The target is a TIGR03067 domain-containing protein from Planctomycetaceae.

Target sequence: MMQRPDTLTGLMLRIVLVLLTGATATAAEPAPEEDYQILEGKWVRSFHDASLGPLRVENEMKSNLSIINIYDRNQNVTYSHRVKYRLQRVDDIKLLIYYDLEVLKGPKKGLKQNTLQPCIYRLRGDQLVVAEGMVEGDNFPSLIIVWWKVNPADPEPGI

Starting minibinder sequence: MDEIDEFFETLKKKNPNFMENFSEDDIEEAKETLRNKGNIFEFALSLFSSEDEDDPYVDFDKVYQFLYLVAFYFGKDPDELFQ

The predicted pose of the binder on its target:
Amino acid sequence: MMQRPDTLTGLMLRIVLVLLTGATATAAEPAPEEDYQILEGKWVRSFHDASLGPLRVENEMKSNLSIINIYDRNQNVTYSHRVKYRLQRVDDIKLLIYYDLEVLKGPKKGLKQNTLQPCIYRLRGDQLVVAEGMVEGDNFPSLIIVWWKVNPADPEPGI
Amino acid sequence: MDEIDEFFETLKKKNPNFMENFSEDDIEEAKETLRNKGNIFEFALSLFSSEDEDDPYVDFDKVYQFLYLVAFYFGKDPDELFQ
């Protein structure tokens, strides 16, 4: 089997092992308690929708509960949900696991989903990086979300 | 097909909606930047910036999503991409 043995095979094996261990581990350790404290607070991200223009997403995390609100240009909430979360760790891999989702506002208001949604997360300064959509045998995320921490004492940047 | 070509084919398969942000010329420019070890962060900033001087913005959600996808695929330290 002729591969790029020093780079591609080693990288793919590491990624697969990391994902399989995180996805299949039944005895994962709790993540460090300090990560729960770092997560508490408000996180934001912004993107531009082709039809609606700029949208601001706020994620308030506290007491294992995440509340998402999406605001349009006029500061109206167009979507909201609540979801519970917990942290786990398998070796150097940190998992953010969402569960018990309920849609509070939007087209699917009242929808409840109890399925576990595990994600890989990293805390990097004022960023929370969350990788989603990794499934067994798949070593590449379908979505990466970057959240930016809002400090209560700092002015918020423009939207 | 080299690994950079494979990266963009993987993105098209895994997230076609995100790839709608790239024209064919944009993809070729991104590949050239990656092959020449150029400043991919500066490329992403340019790609996801408004062209309207009267309504300037940068879609940082897309900038950082692209940069982290590059870091994941090629096994790079993301901090090296933000320099």

All structures and outcomes described here come from computation, not from experiment.

The first design makes K14R/N15H in the starting binder, which serves as the reference. Binder Lys14 forms a salt bridge with target Asp138 and a hydrogen bond to the Phe140 backbone, while binder Asn15 bonds to the backbone of target Ser142. We read the pair as a large predicted loss for binding. No reliable bound structure emerges. Backbone hydrogen bonds demand precise geometry, which either replacement might upset.

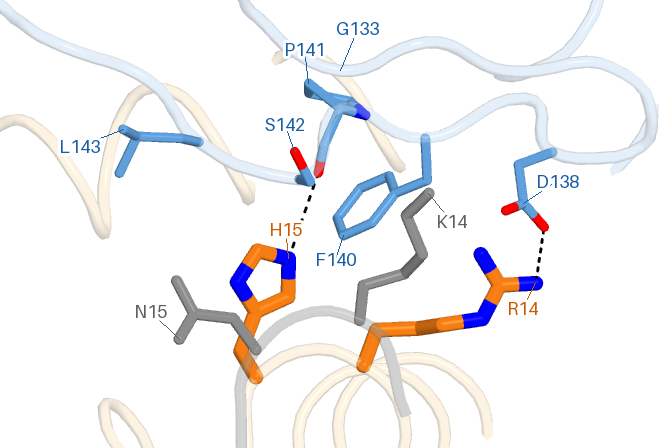
K14R/N15H near target Asp138, Phe140 and Ser142, with old side chains gray, new ones orange and target residues blue. Dashes in these pictures mark polar contacts in a single prediction; only those that persist from model to model count as bonds in the text.

N15Y/D59N/P78F alters three separate contacts. Binder Asn15 bonds to target Ser142, binder Asp59 meets target Phe47 and the His48 backbone, and binder Pro78 rests on target Arg124. The predicted outcome is a greatly destabilized complex. The binder cannot be placed with confidence, so the effects of two bulky rings and a lost charge remain unresolved.

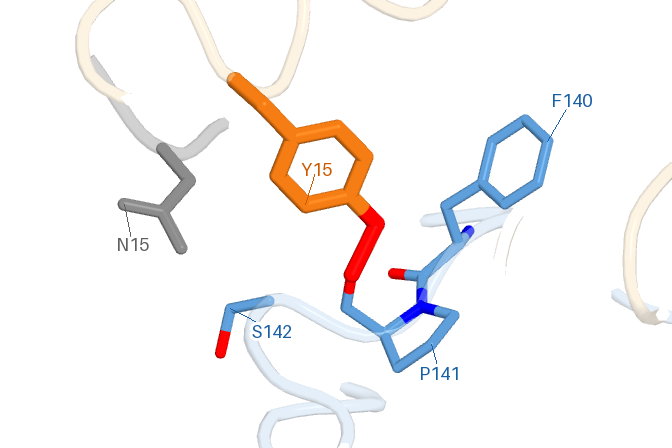
N15Y beside target Phe140, Pro141 and Ser142.

L11V/Q65R shortens binder Leu11, which touches target Phe140, and replaces binder Gln65, which grazes target Leu143 and Ile144. Under these edits, predicted affinity holds about steady, and the reference stays. Val11 still reaches Phe140. Arg65 hydrogen-bonds to the Ile144 backbone but lies near target Arg45, so repulsion may cancel the benefit of the new bond.

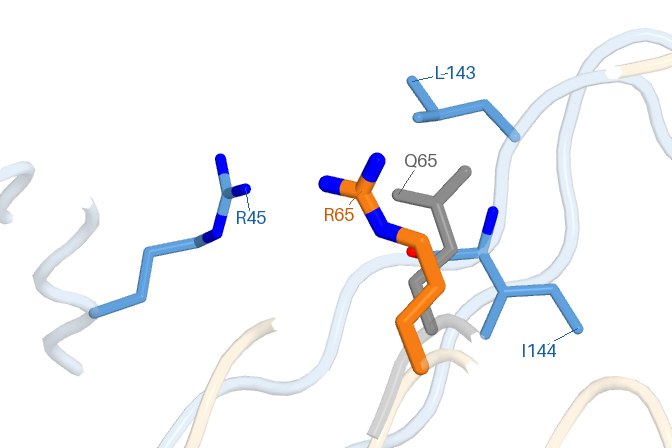
Q65R with target Arg45, Leu143 and Ile144.

F7S/T10I changes Phe7 and Thr10 in the binder's first helix, both in contact with target Phe140. On our reading of the prediction, this is a large loss for binding. No dependable pose results. Serine may leave a gap in the packing around Phe140, or isoleucine may crowd it.

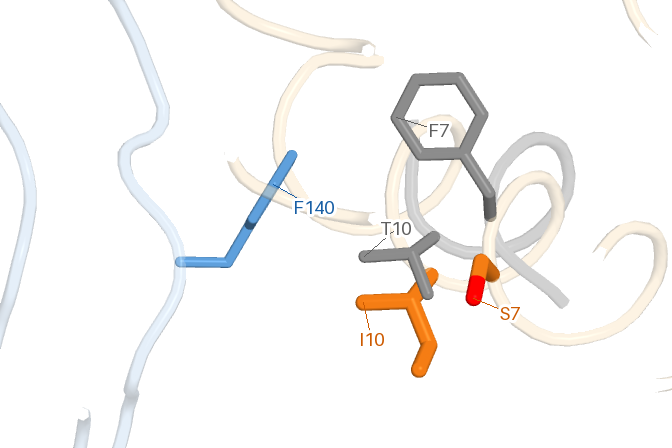
F7S/T10I overlaid on the reference pose beside target Phe140.

K14A/D59S trims two charged binder residues: Lys14, the partner of target Asp138, and Asp59, which bonds to the backbone of target His48. The computed outcome is a less stable complex. Its geometry is uncertain, but alanine cannot form a salt bridge and serine may be too short for the hydrogen bond, so either edit could contribute.

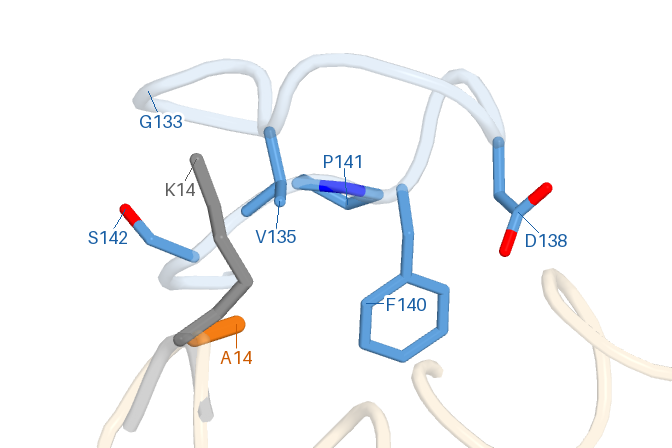
K14A near target Asp138, Phe140 and Ser142.

D59M/Y68A/F72W changes binder Asp59 again, along with two rings on helix 5. Binder Tyr68 hydrogen-bonds to target Arg124 and Gln127 and covers Val129, Ile144 and Val146; binder Phe72 contacts target Met134, Pro141 and Ile144. Under these edits, predicted affinity falls sharply, and no clear binding mode remains. Losing both the polar and the nonpolar contacts of Tyr68 is a plausible cause, though it is not tested alone.

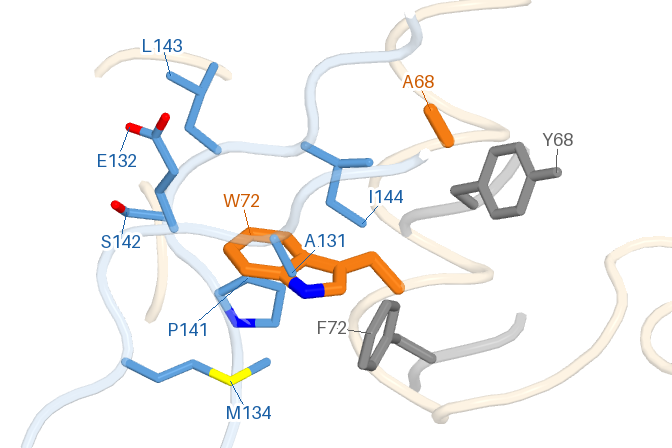
Y68A/F72W overlaid on the reference pose near target Met134, Pro141 and Ile144.

L69W/D79E enlarges binder Leu69, which lies against target Phe140 and Ile144, and lengthens binder Asp79, which forms a salt bridge with target Arg124. We take this as essentially neutral for predicted binding, and neither edit is kept. The binder shifts: Trp69 retains both contacts and bonds to the backbone of target Pro141, and binder Gln65 bonds to that of Ile144. However, Glu79 touches Arg124 without a salt bridge, and binder Phe72 leaves target Met134. Gains and losses appear to balance.

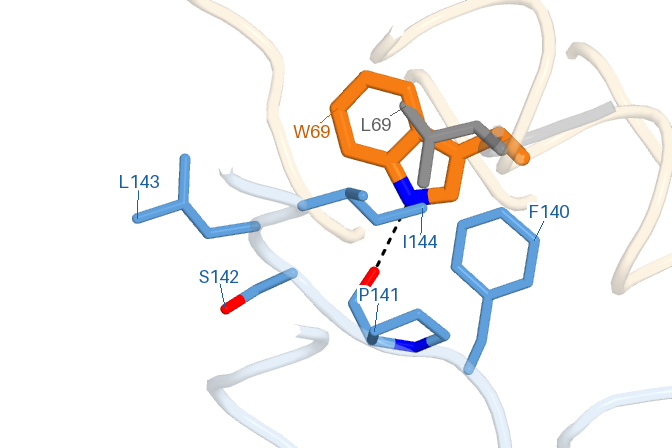
L69W with target Phe140, Pro141 and Ile144.

Y57F/Q65D removes the hydroxyl of binder Tyr57, a loop residue against target His48, and puts a charge at binder Gln65, on the fringe of target Leu143 and Ile144. The modelled outcome is severe destabilization of the complex, with no trustworthy pose. One possibility is that a carboxylate is costly to strip of water beside nonpolar residues, but the missing hydroxyl may also matter.

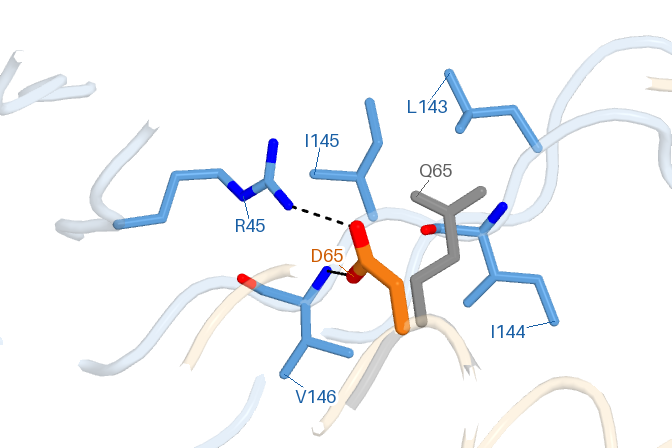
Q65D near target Arg45, Leu143 and Ile144.

F7D/Y57T/L69W replaces binder Phe7 and Leu69, both on target Phe140, and binder Tyr57, on target His48. Under this combination, expected affinity drops steeply, and the binder's position is undetermined. Since Trp69 is tolerated alongside D79E, suspicion falls on the charge near Phe140 or the loss of the ring at position 57.

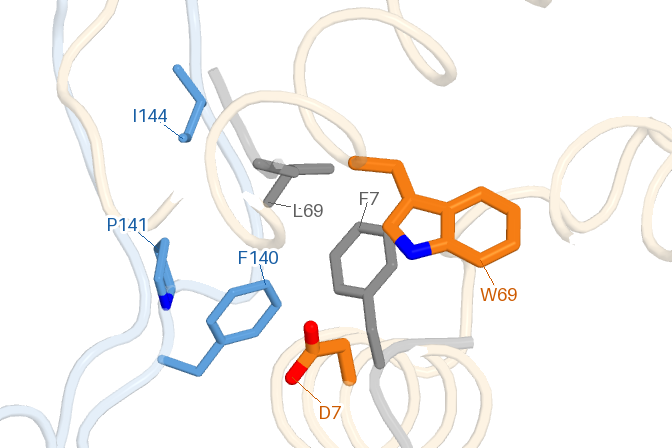
F7D/L69W overlaid on the reference pose with target Phe140, Pro141 and Ile144.

L11A/F72S shrinks binder Leu11, next to target Phe140, and binder Phe72, next to target Met134, Pro141 and Ile144. We count this as a predicted loss for binding. The new contacts cannot be assigned, but both edits remove nonpolar surface, probably leaving this hydrophobic patch less well covered.

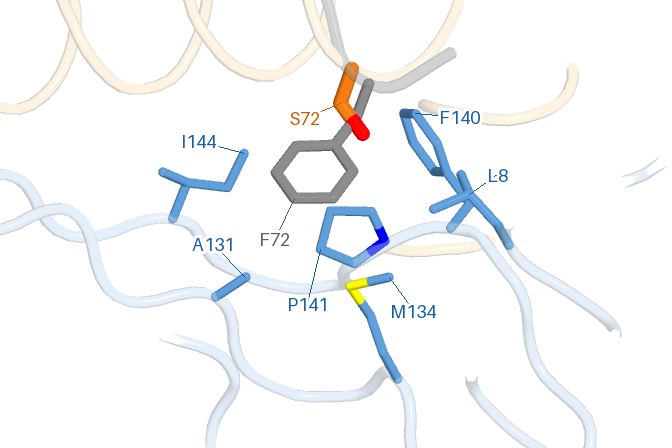
F72S near target Met134, Pro141 and Ile144.

F7W/K62Y/Y73M exchanges binder Phe7 and Tyr73, two rings touching target Phe140, and binder Lys62, which has no lasting target contact. The predicted outcome is a much less stable complex. Without a credible pose the cause is unclear, although reshaping two neighbors of Phe140 at once could spoil its fit.

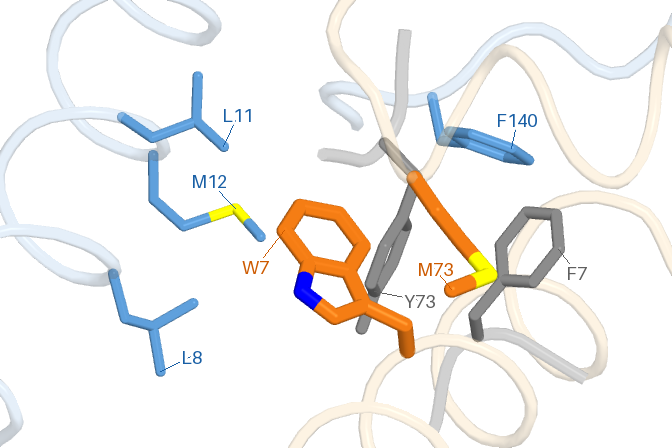
F7W/Y73M overlaid on the reference pose near target Leu8, Met12 and Phe140.

F7L/K14R revisits binder Phe7, against target Phe140, and binder Lys14, paired with target Asp138. Under these edits, computed affinity is about the same, so the starting binder remains the reference. Leu7 loses contact with the target, and binder Asp59 no longer leans on target Phe47. Arg14 keeps the salt bridge and adds a bond to the backbone of target Gly133, perhaps compensating. This tolerance of arginine suggests that His15 is the greater problem in K14R/N15H.

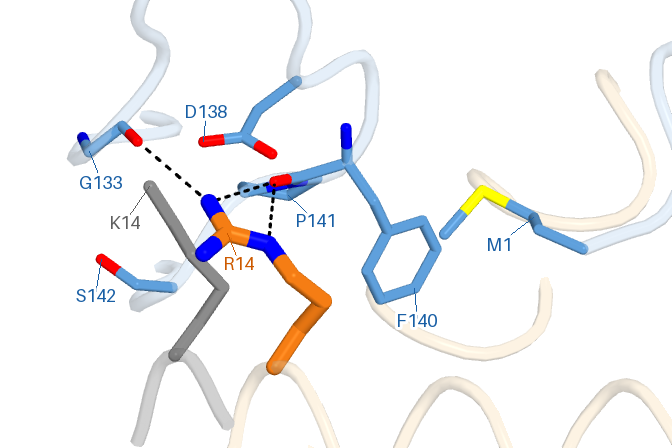
K14R with target Gly133, Asp138 and Phe140.

F72M/F82M puts methionine in place of binder Phe72, which contacts target Met134, Pro141 and Ile144, and binder Phe82, which has no regular partner on the target. We read this as a predicted gain for binding, and the design becomes the reference. Met72 touches target Leu8, Met12, Met134, Phe140 and Pro141, while Met82 makes no consistent contact. Elsewhere, binder Asp61 gains a hydrogen bond with target Ser46, backbone to backbone. A flexible nonpolar chain may follow this surface better than a rigid ring, though the two edits cannot be separated.

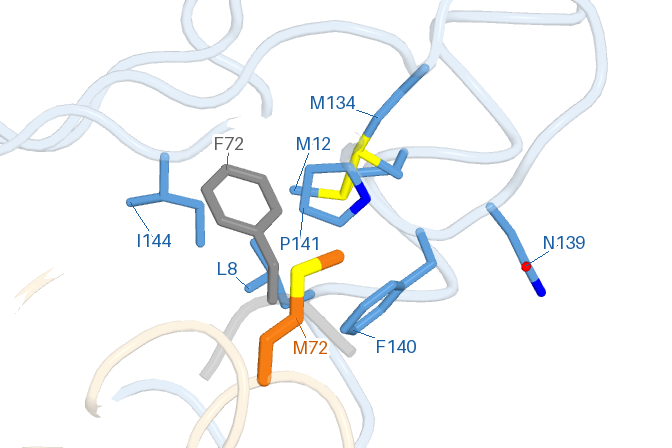
F72M among target Leu8, Met12, Met134, Phe140 and Pro141.

N15A/F41K/L69F changes binder Asn15, bonded to target Ser142; binder Phe41, outside the interface; and binder Leu69, on target Phe140 and Ile144. The computed outcome is a more stable complex, and all three edits join the reference. Ala15 only brushes Ser142, but Phe69 adds target Pro141 to its contacts, and binder Asp79 gains a hydrogen bond to target Gln127. Broader packing by the ring may explain the gain, though the other edits could contribute. The Asn15 hydrogen bond appears dispensable here, so the earlier histidine and tyrosine may simply be too bulky.

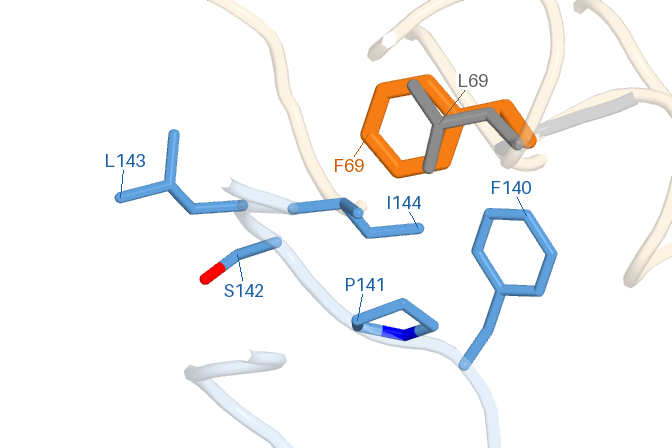
L69F with target Phe140, Pro141 and Ile144.

T33V/F60Y alters binder Thr33, which does not engage the target, and adds a hydroxyl to binder Phe60, which skims target Ser46 and Gly158. Under this pair, predicted affinity goes up, giving a new reference. Tyr60 lies against target Ile159, and binder Tyr64 now bonds to the Gly158 backbone. A better hold on the target's C-terminus is a likely reason, although Val33, still off the interface, might act through the binder's fold.

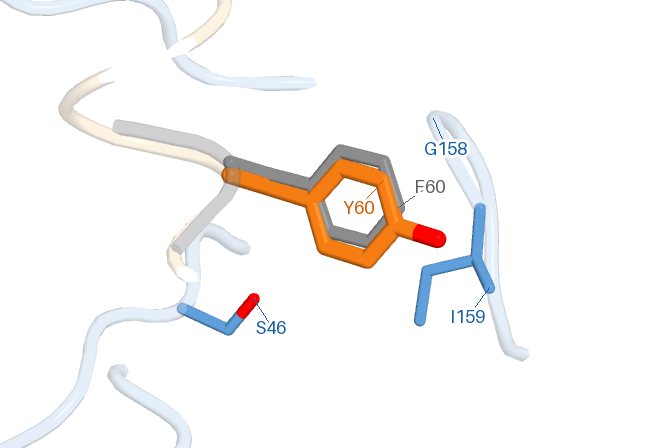
F60Y with target Ser46, Gly158 and Ile159.

Y57R/D61L replaces binder Tyr57, against target His48, and binder Asp61, which forms a salt bridge with target Arg45 and contacts Ser46 and Phe47. We see a large predicted loss for binding, with no well-defined complex. Removing an acid and adding a base probably suits the region around Arg45 poorly.

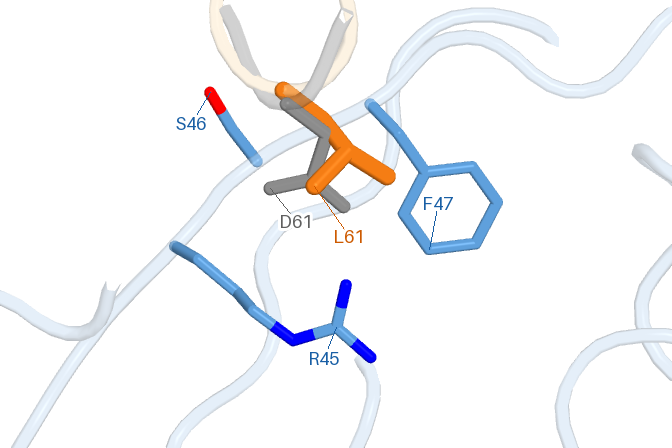
D61L overlaid on the reference pose with target Arg45, Ser46 and Phe47.

K14F/D61E edits two salt bridges: binder Lys14 with target Asp138, and binder Asp61 with target Arg45. In this reference, the lysine also bonds to the backbones of target Gly133 and Phe140. The predicted outcome is a strongly destabilized complex of uncertain geometry. A phenylalanine side chain can make none of those polar contacts, and glutamate keeps its charge but may reach too far.

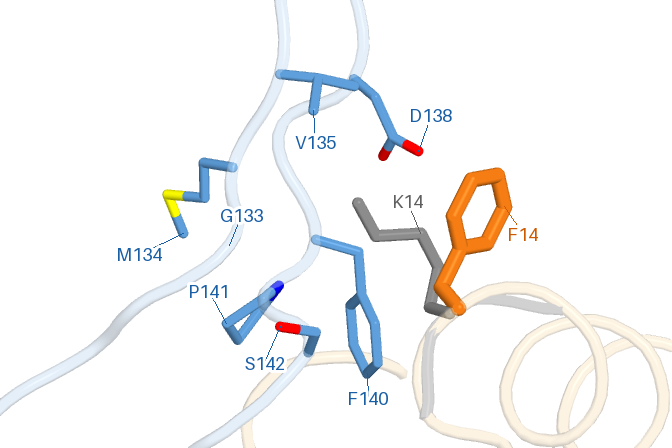
K14F overlaid on the reference pose near target Gly133, Asp138 and Phe140.

A15V/Y68W enlarges binder Ala15, now resting on target Ser142, and binder Tyr68, which bonds to target Arg124 and Gln127 while covering Val129, Ile144 and Val146. Under these edits, modelled affinity goes down greatly. The binder shifts, with Trp68 against target Ala131, Pro141 and Ile144 and Val15 scarcely reaching target Phe140. Some new packing appears, but the tyrosine's hydrogen bonds vanish, as do those from binder Lys14 to the target backbone and a salt bridge from binder Asp55 to target Arg73. Tryptophan probably fits the tyrosine site poorly, though valine may share the blame.

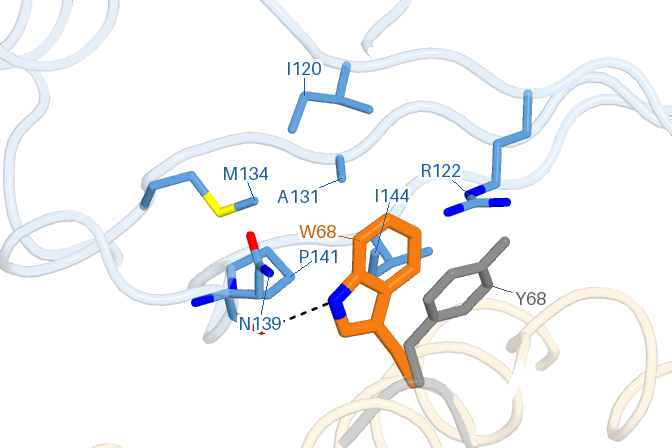
Y68W near target Ala131, Pro141 and Ile144, with the reference binder overlaid on the new pose.

The best design overall is the reference reached with T33V/F60Y. It carries N15A/T33V/F41K/F60Y/L69F/F72M/F82M, has a confidently modelled interface, and is predicted to bind far better than the starting binder.

Final sequence: MDEIDEFFETLKKKAPNFMENFSEDDIEEAKEVLRNKGNIKEFALSLFSSEDEDDPYVDYDKVYQFLYFVAMYFGKDPDELMQ

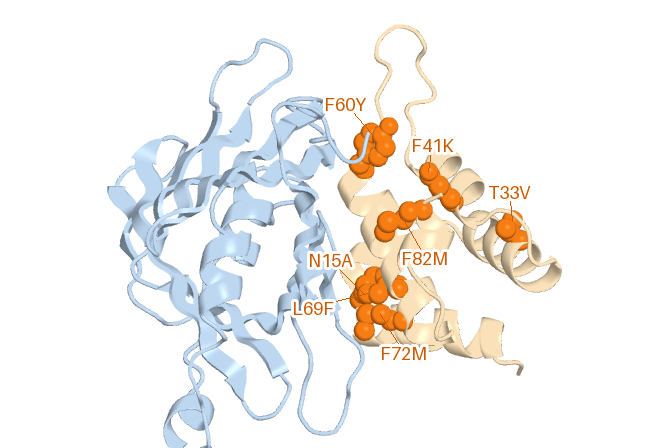
The final complex, with the target pale blue, the binder pale orange and side chains that differ from the start as orange spheres.

The predictions favor a binder that lays helix 5 across the target's strands and surrounds target Phe140 and Pro141 with largely nonpolar side chains. Binder Thr10, Leu11, Phe69, Met72 and Tyr73 supply that cover, with an aromatic ring at 69 and a flexible chain at 72 in the best combination. Tyrosine suits binder position 68, where its ring covers target Val129, Ile144 and Val146 and its hydroxyl can reach Arg124 and Gln127. Binder Tyr60 and Tyr64 extend the interface to the target's C-terminus.

Around this center, the predictions favor matched charges: lysine or arginine at binder position 14 for target Asp138, and aspartates at binder positions 61 and 79 for target Arg45 and Arg124. They also favor a small residue at binder position 15 and keeping binder Tyr57 and Asp59 beside target His48. Because the edits come in groups, the cautions are inferences: avoid polar replacements at binder positions 7 and 72, an acid at 65, bulk at 15, loss of the charge at 14 or 61, and either shrinking or enlarging Tyr68.